Interviewer: On General stress protein FMN-binding split barrel domain-containing protein, from Bacteroidota, one residue stands out: a tryptophan on a helix, large, flat and aromatic. Here are the two chains, the first of which may be one domain of a longer protein.
Target: MKLTNAAREIMSAAGTCALITLDEEGRPRVRAMDPFAPEGDFTVWFGTNSKSRKVNQIENDPRVTLYYLDGDASGYVMIHGTAQLINDPFEKEKRWKDAWEAFYKDKTEDYLLIKVSPIWMEVSSTSRGIYGDTITWQPPKVLFESVP
Starting binder, 75 residues: GNPGFDFDIDFDNLGELEKYLQEFSDPKYAQSFLAFLLSALKMAKVLGFKKAYEELKEFIKKFKKKNGINIKVNF

Structure prediction before any mutation:
Amino acid sequence: MKLTNAAREIMSAAGTCALITLDEEGRPRVRAMDPFAPEGDFTVWFGTNSKSRKVNQIENDPRVTLYYLDGDASGYVMIHGTAQLINDPFEKEKRWKDAWEAFYKDKTEDYLLIKVSPIWMEVSSTSRGIYGDTITWQPPKVLFESVP
Amino acid sequence: GNPGFDFDIDFDNLGELEKYLQEFSDPKYAQSFLAFLLSALKMAKVLGFKKAYEELKEFIKKFKKKNGINIKVNF
Repeated sequence: MKLTNAAREIMSAAGTCALITLDEEGRPRVRAMDPFAPEGDFTVWFGTNSKSRKVNQIENDPRVTLYYLDGDASGYVMIHGTAQLINDPFEKEKRWKDAWEAFYKDKTEDYLLIKVSPIWMEVSSTSRGIYGDTITWQPPKVLFESVP
Repeated sequence: GNPGFDFDIDFDNLGELEKYLQEFSDPKYAQSFLAFLLSALKMAKVLGFKKAYEELKEFIKKFKKKNGINIKVNF
């Protein structure tokens, strides 16, 4: 199985994604997110509260990490990327889920999108036969764009 | 995927979960929110956030009781 096919399966089946941001002192902060399925180029979108700490952290430092646990705990997908905050009404309406009305009381003011553009990802899945290097244990890596 | 639930579960500070109990207890969405919480619980366990794991486990028990959800959960 190709690495990207395995990663897409893991990401699409996951109930949550850990989104890791950097606080003002450069320390990692982690929370559980409900992601959209990855796009063909592995762009990942989230809806979020525009006033949340994670939005403030992304404004200060857009470097983020995504982590998806394989459903049988046999592996994971880890994506390093950059986050953009998107307030465009067309993009927000396109991605709105009706269930979100319970959480975003003012859809215009309280609902914001996070768009994560991947730089590279690591894939591990023993159930799919995807193992790390036998010496370093480093999992296989997929590059999406030039690393700065 | 799951319905779009997004809230800030900081795995090293879960003290604010109780304020979300009322917001997420809408019967229309309670089962979907429970599914999200169970996924977050598994992630906290695997990533080694022991305090978050125990606090989420207790919150899930409270949430199930408040919403009349009697589903066996393997922790």
What surrounds that tryptophan?

Designer: It is W100, with F103 and Y104 close by. Strand residues R29 to M33 offer backbone for pairing, and R29, R31, R53, K54 and K97 add positive charge. The poses and the effects are all computed, by comparing how a structure prediction model rates each interface; nothing is measured. The starting binder has no reliable predicted placement.

Interviewer: The first trial makes D6E, Y29D and M43Q in the binder. D6 is in the N-terminal loop, the other two in the first helix. What happens?

Designer: Predicted binding is reduced, so the start remains the best design so far. D6E keeps the charge and adds length, while Y29D and M43Q swap larger side chains for polar ones. Neither version has a dependable pose, so contacts can't explain the result.

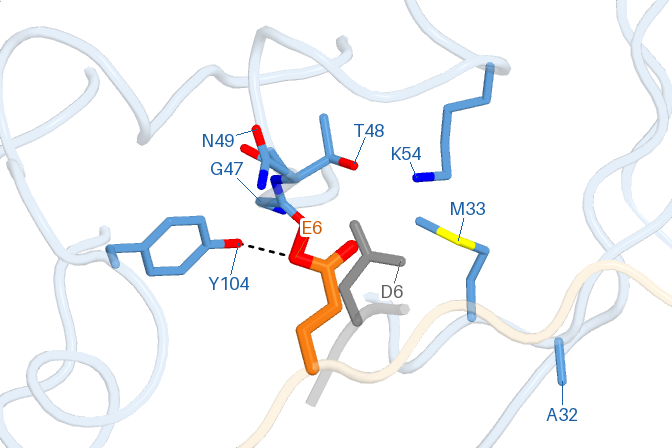
Binder change D6E near target residues M33, G47, K54 and Y104, with the old side chain gray, the new one orange and the target's residues blue. The close-ups each come from a single predicted structure, whose polar contacts are dashed; the description keeps to bonds found in a majority of the models.

Interviewer: Next, F7W, D8V and D10I, all in that N-terminal loop?

Designer: They are predicted to weaken binding, and the start stays. Two acids become greasy side chains and a phenylalanine becomes a bulkier tryptophan. With no trustworthy placement before or after, the cause stays open.

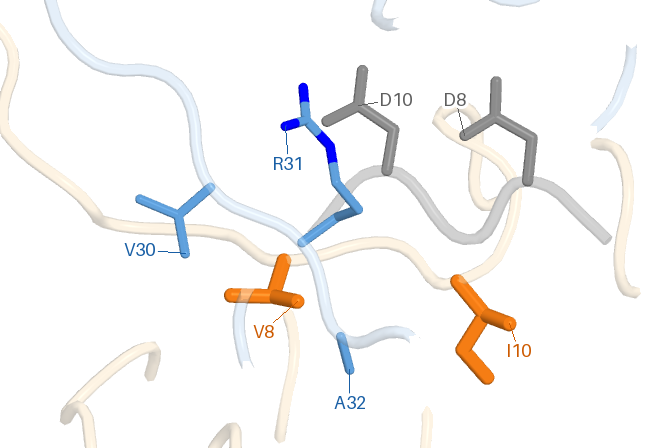
Binder changes D8V and D10I beside target residues V30, R31 and A32, with the old binder laid onto the new pose.

Interviewer: The next trial tries D8E in the loop with F36L and M43E in the first helix.

Designer: This is expected to reduce affinity, so nothing is carried forward. D8E lengthens an acid, F36L removes an aromatic ring and M43E introduces a charge. Again the model settles on no pose, and the contacts say nothing about why.

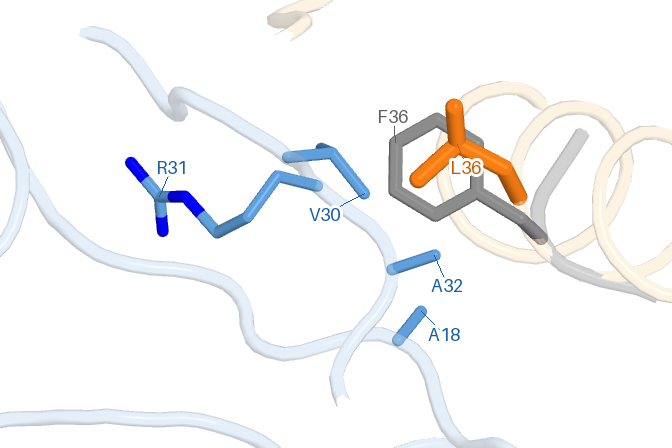
Binder change F36L near target residues A18, V30, R31 and A32, with the old binder laid onto the new pose.

Interviewer: And F24N, Y29D and L47Q, the first in a loop and the others in the first helix?

Designer: Predicted binding is reduced here too, and the start is kept. All three changes replace hydrophobic or aromatic side chains with polar or charged ones. The placement is still uncertain, so no contact can be blamed.

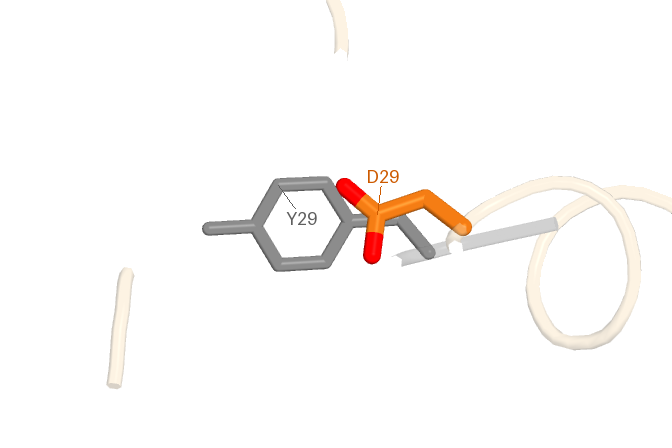
Binder change Y29D, with the old binder laid onto the new pose and no target residue close enough to be drawn.

Interviewer: Now D6P and I9V in the N-terminal loop, with E55D in the second helix.

Designer: Together they are predicted to improve binding by a large margin, and all three are carried forward. A confident pose appears. P6 rests against the target's W100, F103 and Y104, and V9 pairs backbone to backbone with A32, while D55 has no steady contact. Uncharged proline probably suits that aromatic patch better than aspartate, though the trial doesn't separate the three changes.

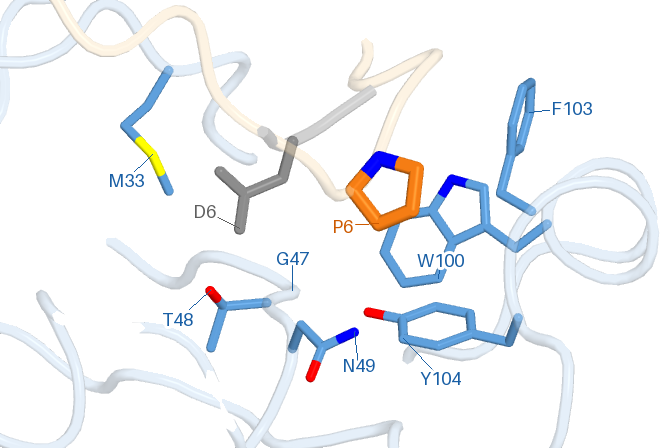
Binder change D6P beside target residues W100, F103 and Y104, with G47 and T48 nearby.

Interviewer: From that design, the next trial makes D12E and F49Y in loops and K42N in the first helix.

Designer: Predicted binding is reduced, so they are dropped. E12 keeps D12's salt bridge with the target's R29, and Y49 still touches V30 as F49 did. N42 loses most of K42's contact with L69. That is the visible difference, but it isn't enough to assign the cause.

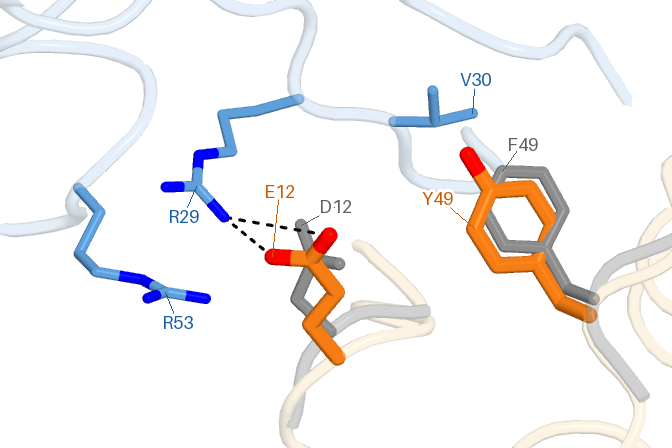
Binder changes D12E and F49Y beside target residues R29, V30 and R53.

Interviewer: What about F5L in the loop, with Y29F and A40E in the first helix?

Designer: They are predicted to impair binding badly, and the best design so far stands. Before, F5 packs against F103 and its backbone hydrogen-bonds to D34, Y29 lies on A99, and A40 only grazes A32. Afterwards the confident pose is gone. Leucine lacks the ring that F5 sets against F103, which may matter, but any of the three could be responsible.

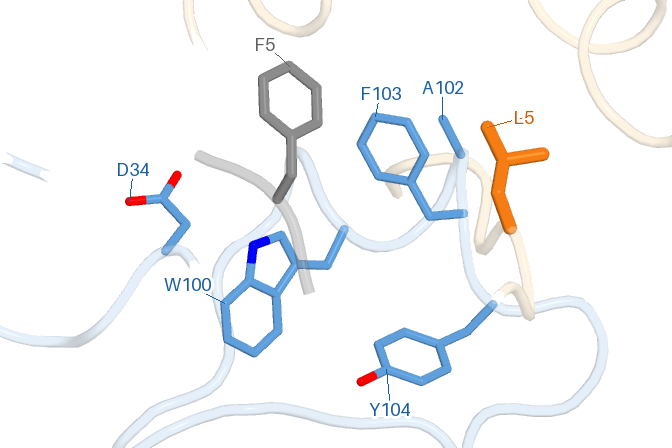
Binder change F5L near target residues D34, W100 and F103, with the variant laid onto the earlier design's pose.

Interviewer: The next trial puts aspartate back with P6D, alongside F49N in a loop and K51P in the second helix.

Designer: Predicted binding is greatly reduced, and P6 stays. The old design has P6 on W100, F103 and Y104, F49 on V30, and K51 free of steady contacts. The new one has no reliable pose. A charged side chain is a poor match for the aromatic patch, a likely factor among three changes.

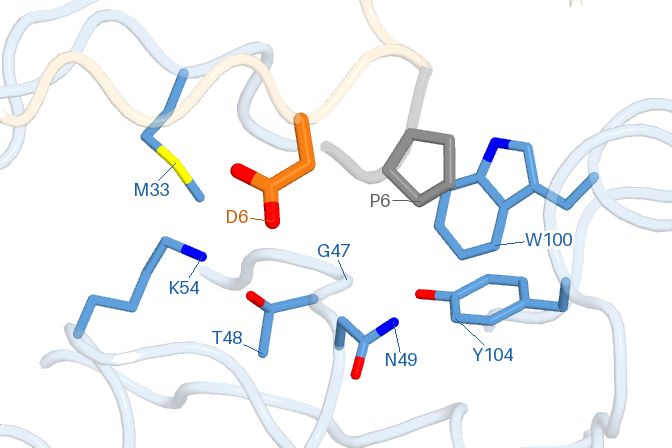
Binder change P6D near target residues G47, K54, W100 and Y104, with the variant laid onto the earlier design's pose.

Interviewer: Then a single change near the N-terminus, P3D.

Designer: It is predicted to strengthen binding, and D3 is carried forward. P3 merely brushes K97 and W100. D3 forms a salt bridge with K97, and its backbone bonds to K97 and P35. Neighbouring N2 also gains hydrogen bonds to S12, D34 and P35, while D8 loses contact with R31 and K54. Opposite charges at D3 and K97 plausibly help.

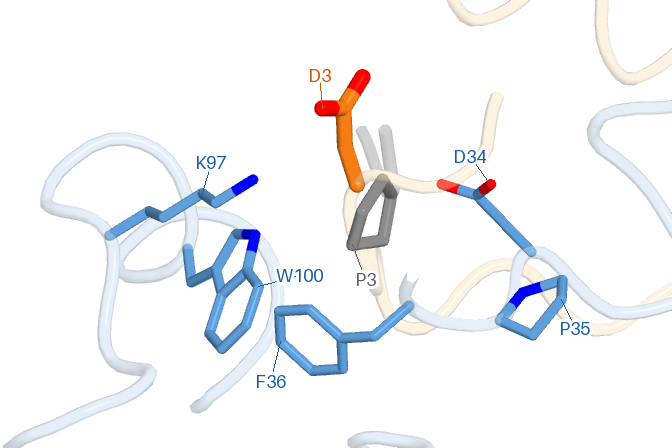
Binder change P3D beside target residues D34, P35, K97 and W100.

Interviewer: What does P6L do on its own?

Designer: It is expected to reduce affinity sharply, so P6 is kept. L6 actually touches more of the target: D34, F46, G47, W100 and Y104. But it leaves F103, and N2 loses its bonds to S12, D34 and P35. Proline's stiffness may help hold this loop in place, which flexible leucine can't do.

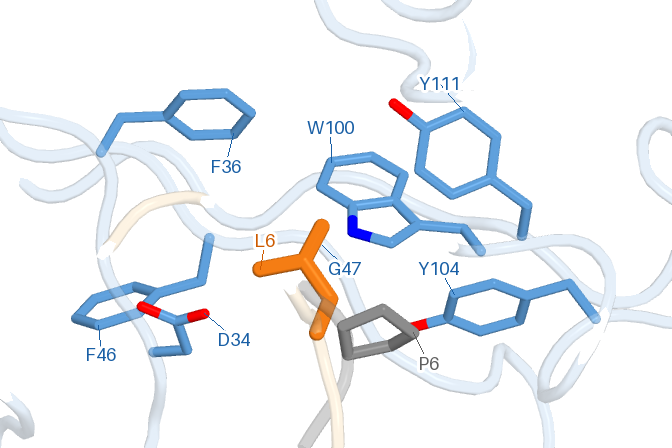
Binder change P6L among target residues D34, F46, G47, W100 and Y104.

Interviewer: And K42R, in the first helix, where the positive charge is preserved?

Designer: Predicted binding is reduced, and K42 remains. R42 gains contact with L69, and its side chain hydrogen-bonds to the backbone of G71. Elsewhere, N2 loses its backbone bond to P35, and D3 ends up near the target's D34. Repulsion between those two acids may offset the gains.

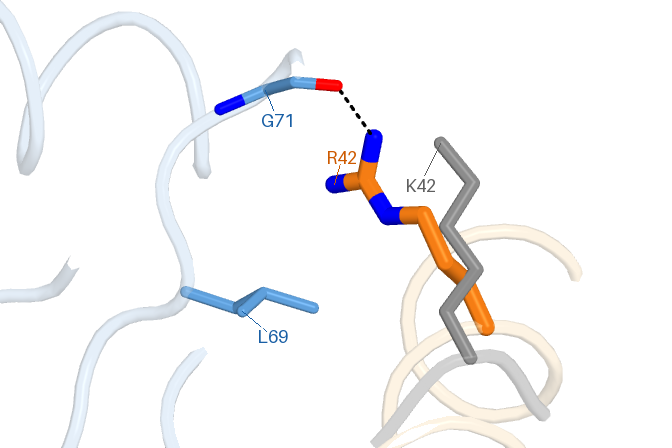
Binder change K42R beside target residues L69 and G71.

Interviewer: G4Y comes next, replacing the smallest residue in the N-terminal loop with a large aromatic one.

Designer: It is predicted to weaken binding, so G4 stays. G4 pairs with P35 through its backbone. Y4 instead covers P35, F36, K97 and W100, and its backbone bonds to D34 and W100. Meanwhile N2 loses its bonds to S12, P35 and A37. The bulk probably disturbs the close backbone pairing of this segment.

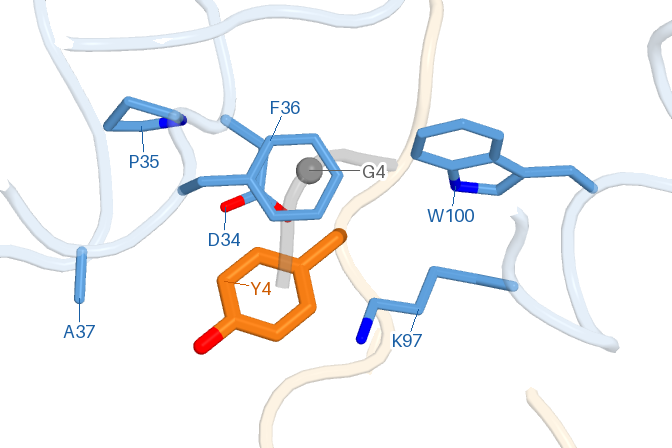
Binder change G4Y among target residues D34, P35, F36, K97 and W100.

Interviewer: The next trial makes D3I, D12Q and Q22P, all in loops. It removes the acid that bridges to K97.

Designer: Even so, predicted binding is improved, and all three are carried forward. I3 gives up the salt bridge but packs against K97. Q12 trades D12's salt bridge with R29 for side-chain hydrogen bonds to the backbone of P28 and V30, still lying on R29. P22 gains contact with F103, as does F33. Glutamine's polar amide suits exposed backbone, but the benefit can't be divided among the changes.

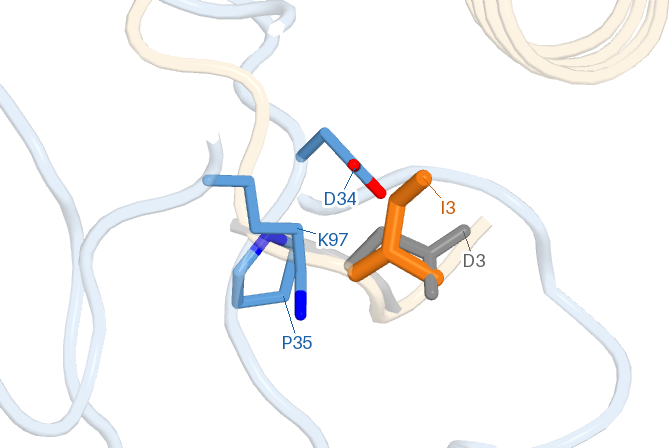
Binder change D3I beside target residues D34, P35 and K97.

Interviewer: On that design, what of Q12W in the loop with M43K and V46I in the first helix?

Designer: They are predicted to impair binding severely, and none is kept. Q12 loses its bonds, M43 its packing on T16, C17, A18 and L69, and V46 its contact with L69, because no confident pose survives. A lysine charge in M43's mostly nonpolar pocket is a plausible problem, though not an isolated one.

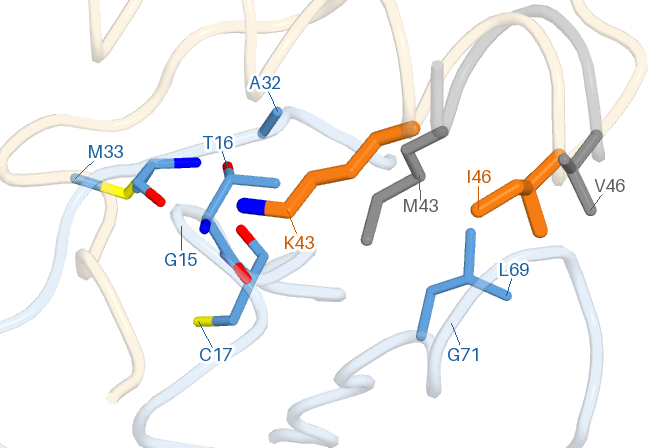
Binder changes M43K and V46I near target residues T16, C17 and L69, with the variant laid onto the earlier design's pose.

Interviewer: Three N-terminal changes follow: N2L, F5M and F7W.

Designer: Predicted binding is reduced, so the best design so far is unchanged. The binder shifts. W7 reaches D34, A99, W100 and F103, where F7 touches only F103, and L2 moves onto N49. But M5 barely meets F103 and loses F5's backbone bond to D34, while P6 leaves W100 and G47. The larger tryptophan may displace its neighbours, though the changes come as a set.

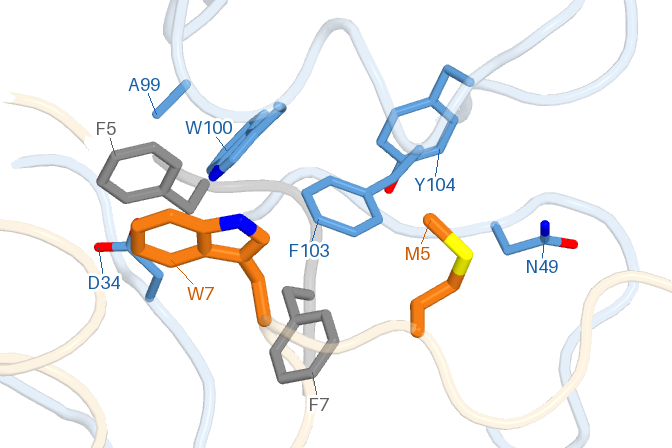
Binder changes F7W and F5M near target residues D34, A99, W100 and F103.

Interviewer: Then G4F and P6D in the loop, with V46K in the first helix.

Designer: Together they are expected to reduce affinity by a large margin, and they are dropped. F4 covers D34, P35, F36 and K97. D6 gains a salt bridge with K54 and hydrogen bonds to T48, N49 and Y104, but gives up P6's packing on W100 and F103. K46 still touches L69. The new polar contacts may not repay the lost aromatic packing, although the trial can't isolate that.

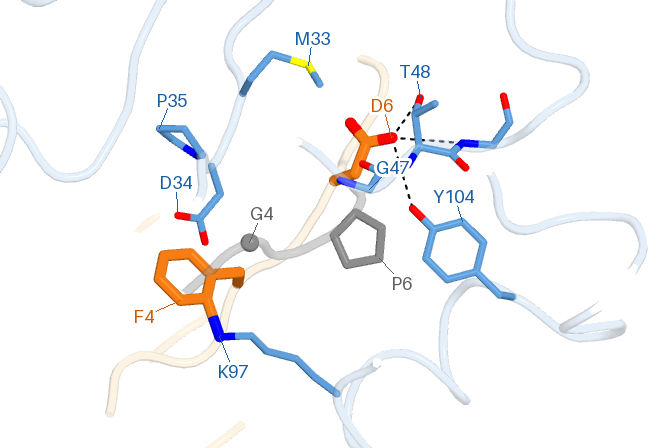
Binder changes P6D and G4F among target residues D34, P35, G47, T48 and Y104.

Interviewer: F33Y adds just one hydroxyl in the first helix. Is that tolerated?

Designer: No, it is predicted to weaken binding greatly, and F33 stays. Y33 still packs on F103, but F5 and P22 both lose that residue, and M43 moves off T16. The added polar group may fit poorly in this crowded aromatic contact.

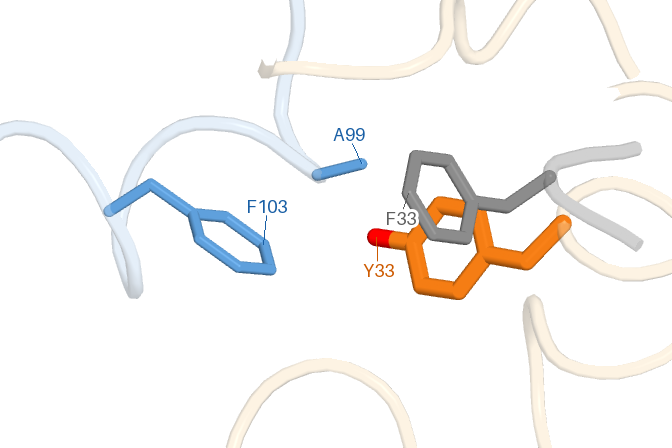
Binder change F33Y beside target residues A99 and F103.

Interviewer: And Q12A, which trims the loop side chain to a methyl group?

Designer: Predicted binding is greatly reduced, so Q12 is kept. A12 has no steady contact, where Q12 bonds to the backbone of P28 and V30 and covers R29. F11 also loses its backbone pairing with V30, and P22 its contact with F103. Alanine can't make the side-chain hydrogen bonds, the likeliest reason.

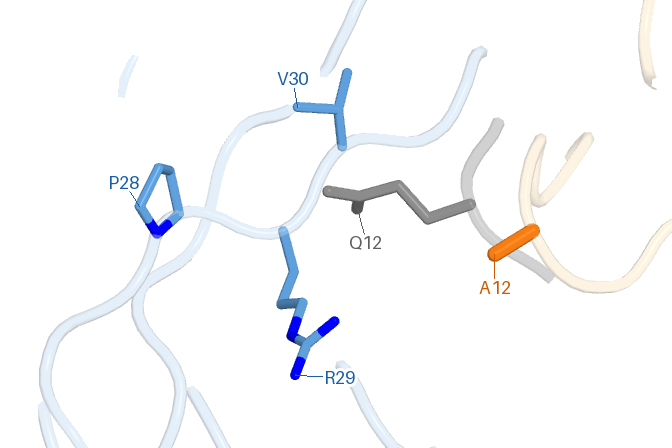
Binder change Q12A beside target residues P28, R29 and V30.

Interviewer: Which design is the overall best, then?

Designer: The one carrying D3I+D12Q+Q22P on top of the earlier gains, with predicted binding far stronger than the start's. Whether it really binds is unknown.
Final binder: GNIGFPFDVDFQNLGELEKYLPEFSDPKYAQSFLAFLLSALKMAKVLGFKKAYEDLKEFIKKFKKKNGINIKVNF

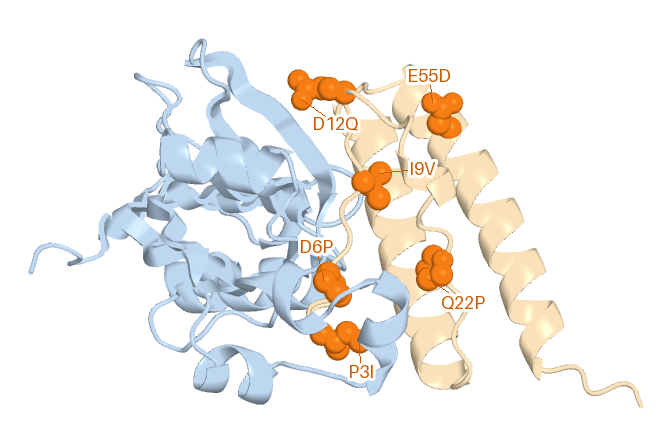
The whole final complex, with the target pale blue, the binder pale orange and the side chains that differ from the start shown as orange spheres.

Interviewer: So what does this target want from a binder?

Designer: The predictions favor a compact, uncharged proline at position 6, against W100, F103 and Y104; leucine alone does badly there, and aspartate does in both sets that restore it. They favor phenylalanine at 33, facing F103, without tyrosine's hydroxyl. Aromatic rings at 5 and 7 look useful, but their replacements are tried only in groups.

Position 12 wants a polar side chain long enough to reach the backbone of P28 and V30, which alanine isn't. Position 4 favors glycine, as tyrosine there costs backbone pairing. Position 3 is more open: aspartate helps by bridging to K97, yet isoleucine arrives in a set that does better still. At 43, methionine suits the patch around C17, A18 and L69, and every polar or charged substitute belongs to a losing set. K42 is best left alone.

What to avoid is bulk or charge that disturbs the N-terminal loop, and counting contacts as proof: P6L, K42R and G4Y all gain some and are still predicted to bind less well.